Biochemist: The target is a molecular chaperone from an unclassified Cetobacterium, possibly just one domain: MKISKLYVMLGMLIIFNTGFGSVFRTTVTPGRIFVSSDGGNESIEIENISDELLKLSINISDENVKYIKIYPSEFEIKPKSKRVVRLKVLPEFFLDEKTEKILYITEVSPLIIINKRKIMPRHGVTIKKTTFK

The starting minibinder has 74 residues: SYYDEMMKAFEKAGEEIKNAGGNKKEVIDKLMNKLIDKMVEVLEKIEDPVKFQAVQNMAITNLMQLDEEQKALN

Predicted starting complex, target first:
Amino acid sequence: MKISKLYVMLGMLIIFNTGFGSVFRTTVTPGRIFVSSDGGNESIEIENISDELLKLSINISDENVKYIKIYPSEFEIKPKSKRVVRLKVLPEFFLDEKTEKILYITEVSPLIIINKRKIMPRHGVTIKKTTFK
Amino acid sequence: SYYDEMMKAFEKAGEEIKNAGGNKKEVIDKLMNKLIDKMVEVLEKIEDPVKFQAVQNMAITNLMQLDEEQKALN
């Protein structure tokens, strides 16, 4: 549960949320993926909750990126539609002893333009090595 | 916290805009560019996806509001 500290401490944040809305045009499920040390096949679901055709790009900035395959890594999602993305994680993905890595999902089109600056909102999904097999 | 750091930047910018005289539109333009640069700087430091999303959502929402207020000055 992540409501406690952020909402309670900062009335400005509550005013913020009610006054400004959300910048995301997509939702991503789950927020965290657990993978055994032997690797695995995982998936995420991305929903376009907007009325726009969206283009998305998925990447991981990690030295072991060649040990994870993402199907698809670039794609479009029609308005109010869902897309499943498959991940194939090889055991070597965690050779660097890191137990947690982040998959980034970026809304690359259409761009949000603010003061002539181009903005691409980005989600993060945690990929965690589990001790369970 | 990075959220507090970013929020303080918006609060400081808000005070500068409030105190601006006859060139308020230019002051807002300059401050928005600084705030966008600050947002990028802050977001690059955040490793927790939940905290990243919170700062990103707050910062972009506030920038959109400032952009609308600047446009309304014309």
């Amino acid at each position: 549960m992540k409501i406690s500290k952020l909402y309670v401490m900062l009335g400005m944040l509550i005013i913020f949320n009610t006054g400004f809305g959300s910048v995301f045009r997509t939702t991503v499920t789950p927020g965290r993926i657990f993978v055994s040390s032997d690797g695995g096949n995982e998936s995420i679901e991305i929903e376009n909750i907007s009325d726009e055709l969206l283009k998305l790009s998925i990447n991981i900035s990690d030295e072991n990126v060649k040990y994870i395959k993402i199907y698809p890594s670039e794609f479009e999602i029609k308005p109010k539609s869902k897309r499943v993305v498959r991940l194939k994680v090889l055991p070597e993905f965690f050779l660097d002893e890191k137990t947690e890595k982040i998959l980034y999902i970026t809304e690359v089109s259409p761009l949000i333009i603010i003061n002539k600056r181009k903005i691409m909102p980005r989600h993060g999904v945690t990929i965690k090595k589990t001790t369970f097999k | 916290s990075y959220y507090d750091e970013m929020m303080k930047a918006f609060e400081k910018a808000g005070e500068e805009i409030k105190n601006a005289g006859g060139n308020k539109k230019e002051v807002i333009d300059k401050l928005m560019n600084k705030l966008i640069d600050k947002m990028v700087e802050v977001l690059e430091k955040i490793e927790d996806p939940v905290k990243f999303q919170a700062v990103q959502n707050m910062a972009i929402t506030n920038l959109m509001q400032l952009d609308e207020e600047q446009k309304a000055l014309n």

Where do they meet?

Structural biologist: Binder helices 2 and 3 lie against target strands and loops, mainly I114 to G124 and G21 to F24. All structures and binding effects here are computed, not measured.

Biochemist: The first step is P49->V with I60->V, in helix 3. P49 touches target I102 and G124; I60 touches target V23 and I119. Which way does affinity shift?

Structural biologist: Downward; predicted affinity drops sharply. V49 keeps its partners, but V60 loses I119. Valine may be too short to span that hydrophobic patch, though losing proline could also matter.

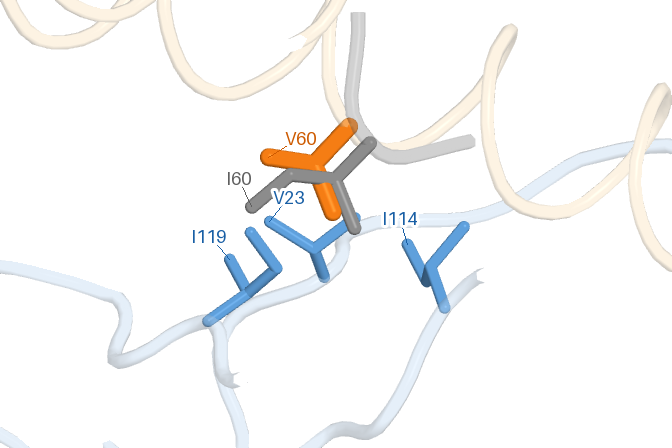
I60->V, old side chain gray and new orange, with target V23, I114 and I119 in blue. Here and below, any dashes link polar atoms that lie close in one sampled model; a bond that most other predictions lack is treated as absent in the text.

Biochemist: In helix 1, M7 and E11 graze target F16 and M12, respectively. Is the binder improved by M7->I with E11->N?

Structural biologist: It appears not; predicted binding hardly changes. I7 meets target I14 and N11 meets target Y7, apparently an even trade.

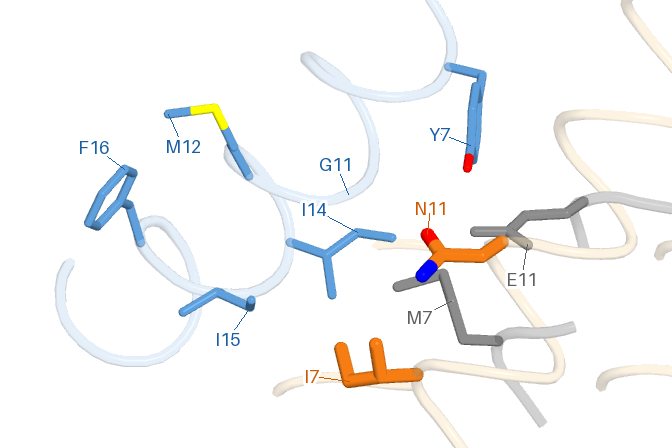
M7->I and E11->N near target Y7, M12, I14 and F16.

Biochemist: N33 in helix 2 hydrogen-bonds to target N115; M58 in helix 3 has no consistent partner. Tell me if N33->D with M58->L compromises binding.

Structural biologist: Yes, predicted binding weakens. D33 keeps the bond and L58 reaches target T18 and G19, while binder N57 stops packing against target V23. These contacts offer no clear explanation.

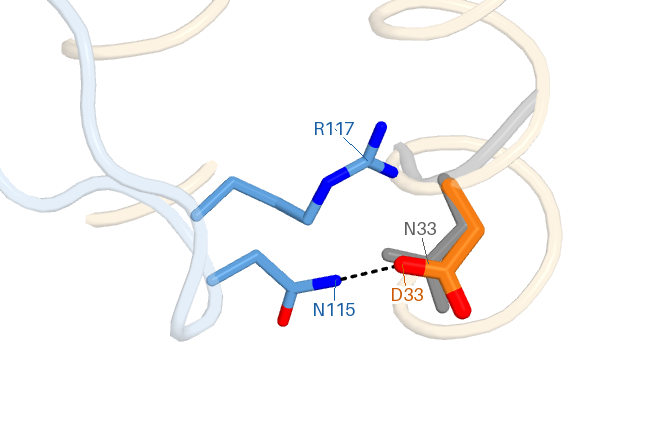
N33->D by target N115 and R117, with the old binder overlaid on the new pose.

Biochemist: M32 in helix 2 rests on target N115; D67 in helix 3 brushes target I113, I114 and N115. Is M32->L with D67->E harmful or helpful?

Structural biologist: Helpful, by prediction, so both enter the parent sequence. L32 stays on N115, while E67 packs against I114 and hydrogen-bonds to the N115 backbone. Binder I36 and I60 gain target I114 and I112, respectively. A closer fit along this strand may explain it, though neither mutation is isolated.

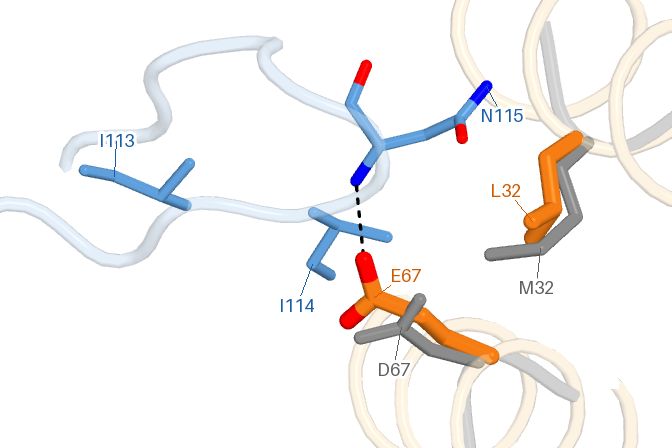
D67->E and M32->L by target I113, I114 and N115, with the old binder overlaid on the new pose.

Biochemist: Binder D29 hydrogen-bonds to target N115 through backbone and side chain, Q53 grazes target F24 and H123, and E69 touches target M9. Predict how D29->L, Q53->W and E69->K shift affinity.

Structural biologist: In neither direction; predicted affinity holds. W53 packs against F24, L29 keeps only the backbone bond, and K69 leaves M9. Gains and losses may cancel.

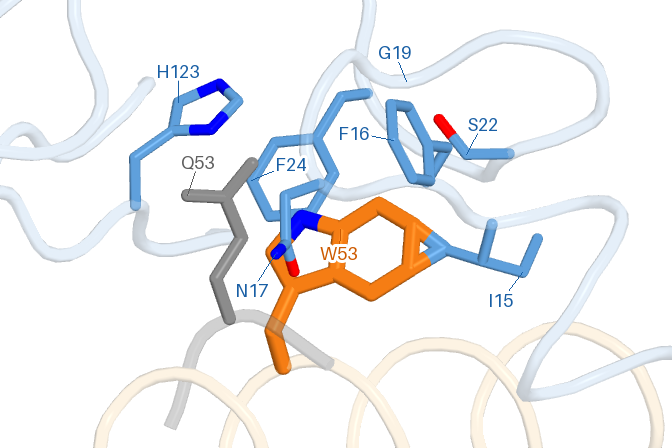
Q53->W near target S22, F24 and H123.

Biochemist: In helix 3, F52 lies against target R122, and E67 holds target I114 and N115. Do F52->D and E67->D improve the binder?

Structural biologist: It appears not; modelled binding is far worse. D52 loses R122, and D67 keeps I114 but not the N115 bond. Opposite charge seemingly cannot replace a ring lying along arginine, although either mutation could contribute.

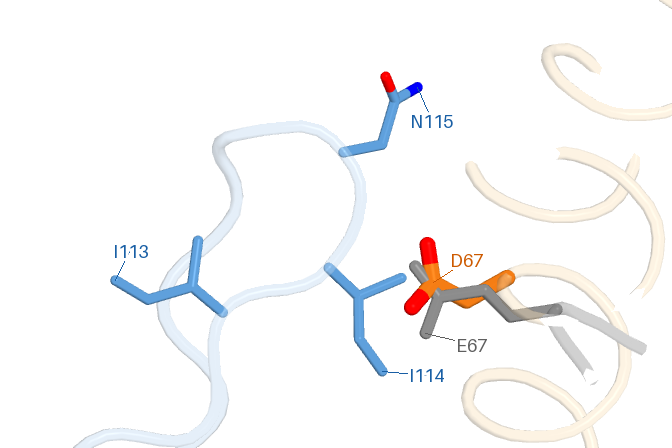
E67->D beside target I113, I114 and N115.

Biochemist: Binder D29 bonds to target N115, N62 to the target N17 backbone while touching F16, and Q65 to the target I15 backbone. Do D29->S, N62->R and Q65->E compromise binding?

Structural biologist: No, predicted binding is intact. S29 retains its backbone bond, while R62 and E65 disengage, suggesting the lost contacts are dispensable.

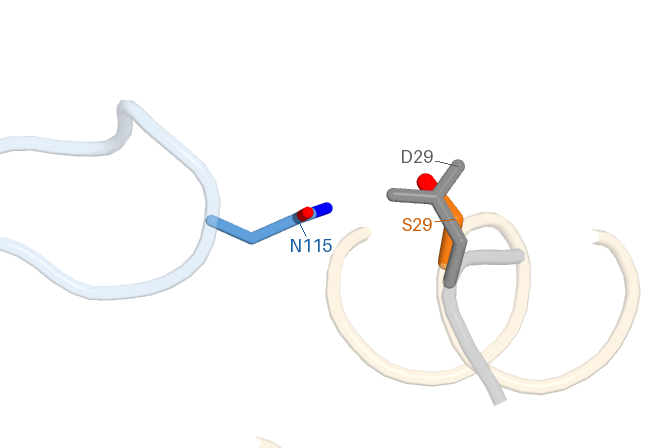
D29->S beside target N115.

Biochemist: E15 in helix 1 has no lasting contact; I36 in helix 2 sits against target I114 and R117. Is E15->D with I36->Y harmful or helpful?

Structural biologist: Harmful, in the prediction. Y36 keeps R117, reaches target I119 and bonds to the K118 backbone, but leaves I114; binder I60 also loses target I112. The bulky ring may disturb the hydrophobic fit.

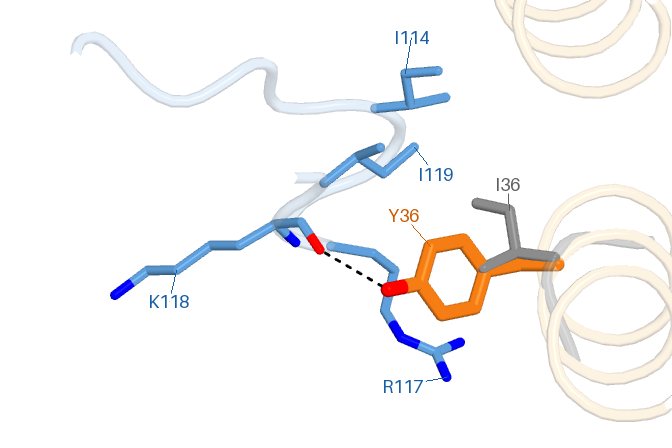
I36->Y among target I114, R117, K118 and I119.

Biochemist: In helix 3, Q53 skims target F24 and H123, Q65 bonds to the target I15 backbone, and E67 holds target I114 and N115. Which way do Q53->R, Q65->M and E67->D move affinity?

Structural biologist: Upward; predicted affinity rises, and this becomes the parent sequence. R53 packs against F24 and hydrogen-bonds to H123, M65 disengages, and D67 keeps both contacts. Binder M64 also gains target I112. Arginine's long stem and polar tip plausibly suit that aromatic pair, but the credit belongs to the combination.

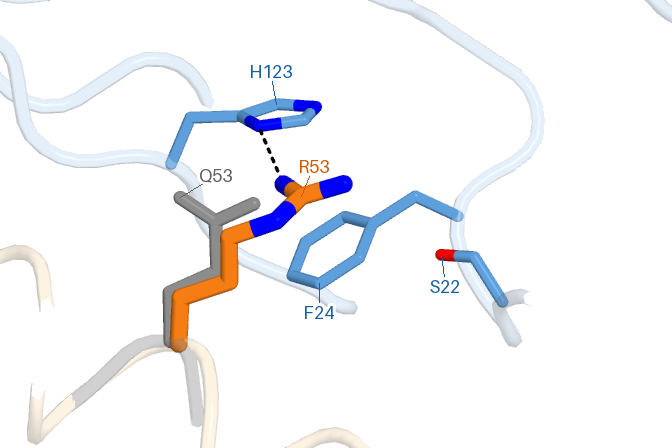
Q53->R with target S22, F24 and H123.

Biochemist: Binder M7 now has no stable partner, and F52 still lies on target R122. Is M7->K with F52->D an improvement?

Structural biologist: It appears not; predicted binding falls steeply. Neither new residue engages, and in the shifted pose binder D29 and L32 lose target N115. Removing the ring is again the likely cause.

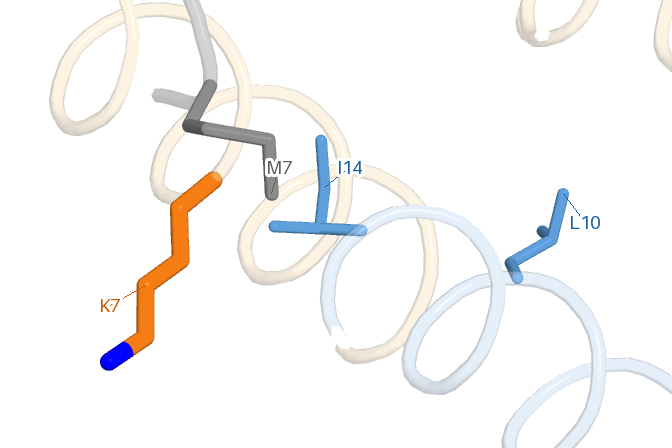
M7->K near target L10 and I14.

Biochemist: Binder M7 is unengaged, and Q70 just reaches target N115. Tell me if M7->K with Q70->K compromises binding.

Structural biologist: No, it is predicted to hold. K7 stays free, and K70 hydrogen-bonds to N115 without evident benefit. Tolerance of K7 here points to F52->D as the previous step's problem.

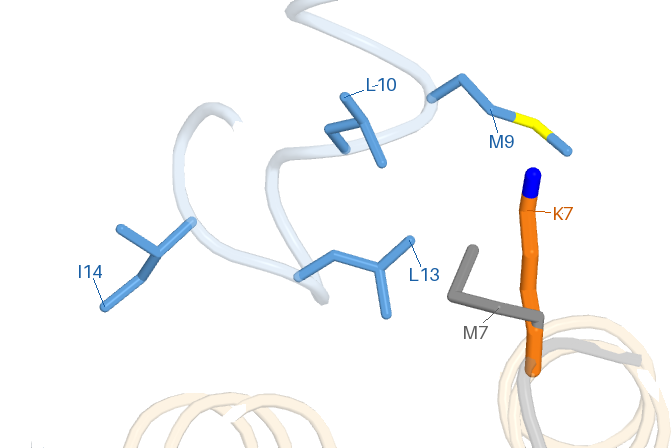
M7->K near target M9, L10, L13 and I14.

Biochemist: L63 in helix 3 presses on target I114, while binder E15 is free. Is E15->N with L63->V harmful or helpful?

Structural biologist: Very harmful, as modelled. N15 stays free and V63 still touches I114, but binder M64 loses target I112 and D67 loses its bond to target N115. Shorter, beta-branched valine may seat the helix poorly.

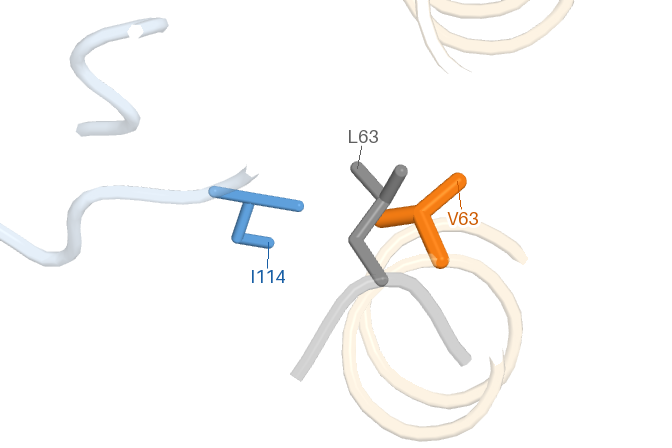
L63->V beside target I114.

Biochemist: With binder E15 free and F52 on target R122, predict how E15->D with F52->Y shifts affinity.

Structural biologist: Neither way; expected affinity is similar. Y52 keeps the packing and adds a hydrogen bond to R122, suggesting the ring is what counts. D15 remains free and seems tolerated, which implicates I36->Y in the earlier loss.

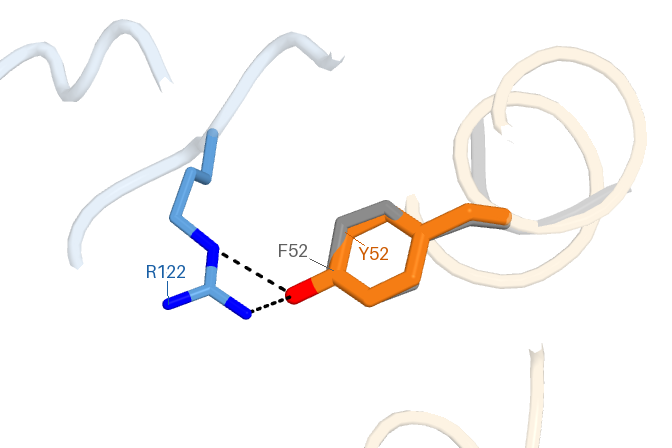
F52->Y beside target R122.

Biochemist: Neither Y3 in helix 1 nor N62 in helix 3 holds the target in this parent sequence. Do Y3->F and N62->K improve it?

Structural biologist: It appears not; predicted binding stays level, probably because neither replacement engages the target.

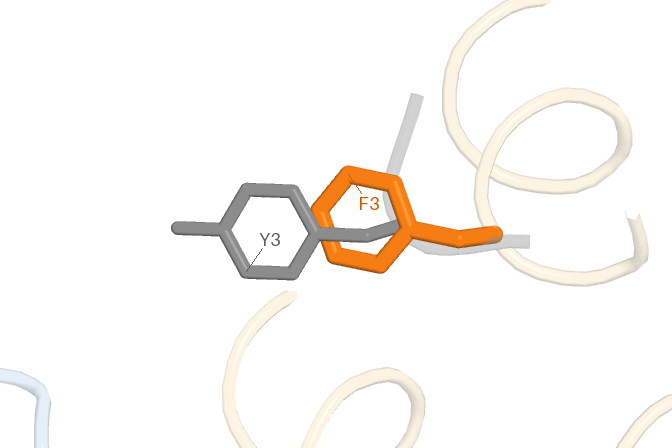
Y3->F, with no target residue close enough to draw.

Biochemist: In helix 3, T61 grazes target V23, L63 packs against target I114, and M65 is free. Do T61->Q, L63->T and M65->Y compromise binding?

Structural biologist: Yes, severely, by prediction. The binder cannot be placed reliably, so its contacts are unknown. Small, polar threonine may suit I114 poorly, echoing L63->V, but the other mutations could share the blame.

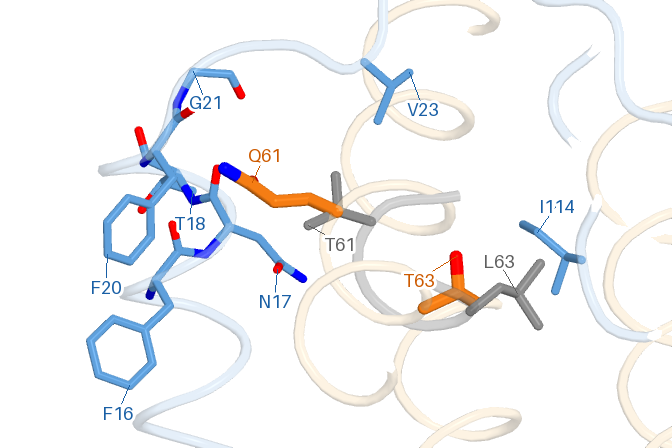
L63->T and T61->Q overlaid on the earlier pose, near target G21, V23 and I114.

Biochemist: Binder R53 engages target F24 and H123, M64 covers target I112 and I114, and D67 holds target I114 and N115. Are R53->M, M64->E and D67->L harmful or helpful together?

Structural biologist: Harmful, with a large predicted loss. M53 keeps both partners without the hydrogen bond, E64 loses I112, and L67 only brushes N115. Charge against a hydrophobic strand and lost hydrogen bonds could both contribute.

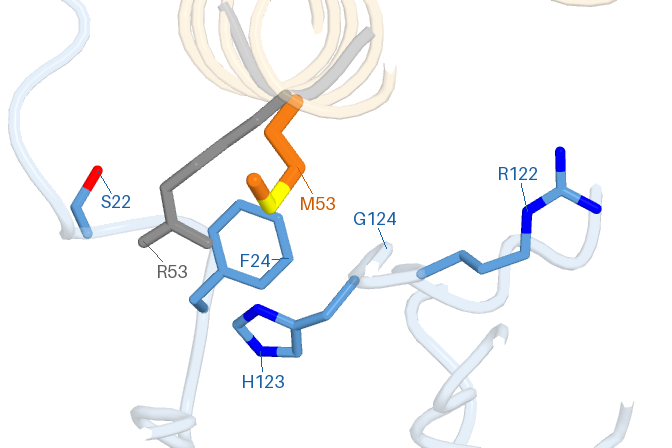
R53->M near target F24, R122 and H123.

Biochemist: Binder M7 and N62 lack regular partners. Which way does M7->Q with N62->S shift affinity?

Structural biologist: Neither; computed affinity is about the same. Q7 meets target I14 and S62 skims target L10 and L13, contacts that seem to add little.

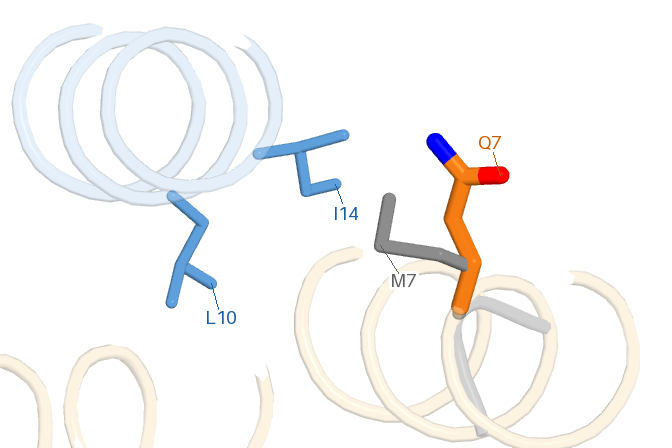
M7->Q near target L10 and I14.

Biochemist: Which design comes out best overall?

Structural biologist: The one carrying M32->L, Q53->R and Q65->M, with position 67 back to aspartate. It is predicted to bind far better than the start, with a confidently modelled interface: SYYDEMMKAFEKAGEEIKNAGGNKKEVIDKLLNKLIDKMVEVLEKIEDPVKFRAVQNMAITNLMMLDEEQKALN

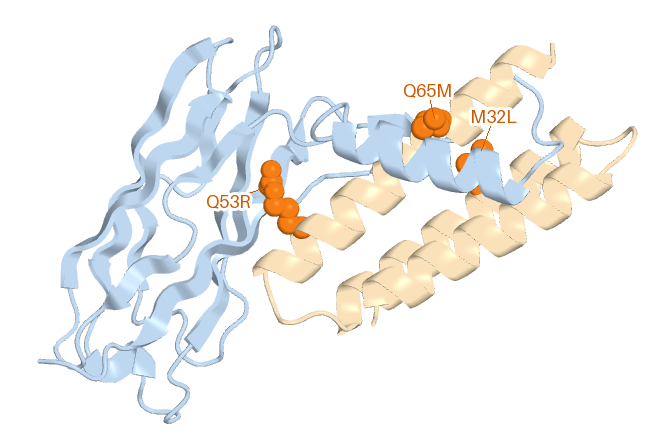
The final complex, target pale blue and binder pale orange, with side chains that differ from the start as orange spheres.

Biochemist: So what does this target want from a binder?

Structural biologist: The predictions favor aliphatic side chains at binder I36, I60, L63 and M64, covering target V23, I112, I114 and I119. They favor phenylalanine or tyrosine at 52 against target R122, and apparently arginine at 53 against target F24 and H123. Aspartate or glutamate at 67 can bond to the target N115 backbone. The best design also keeps L32 and N33 on target N115, D37 salt-bridged to target R117, and P49 on target I102 and G124.

Because mutations come in groups, individual lessons are inferences. The predictions argue against aspartate at 52, smaller residues at 60 or 63, tyrosine at 36 and glutamate at 64. Extra contacts with the target's N-terminal stretch, from binder positions 7, 11 or 62, bring no predicted gain.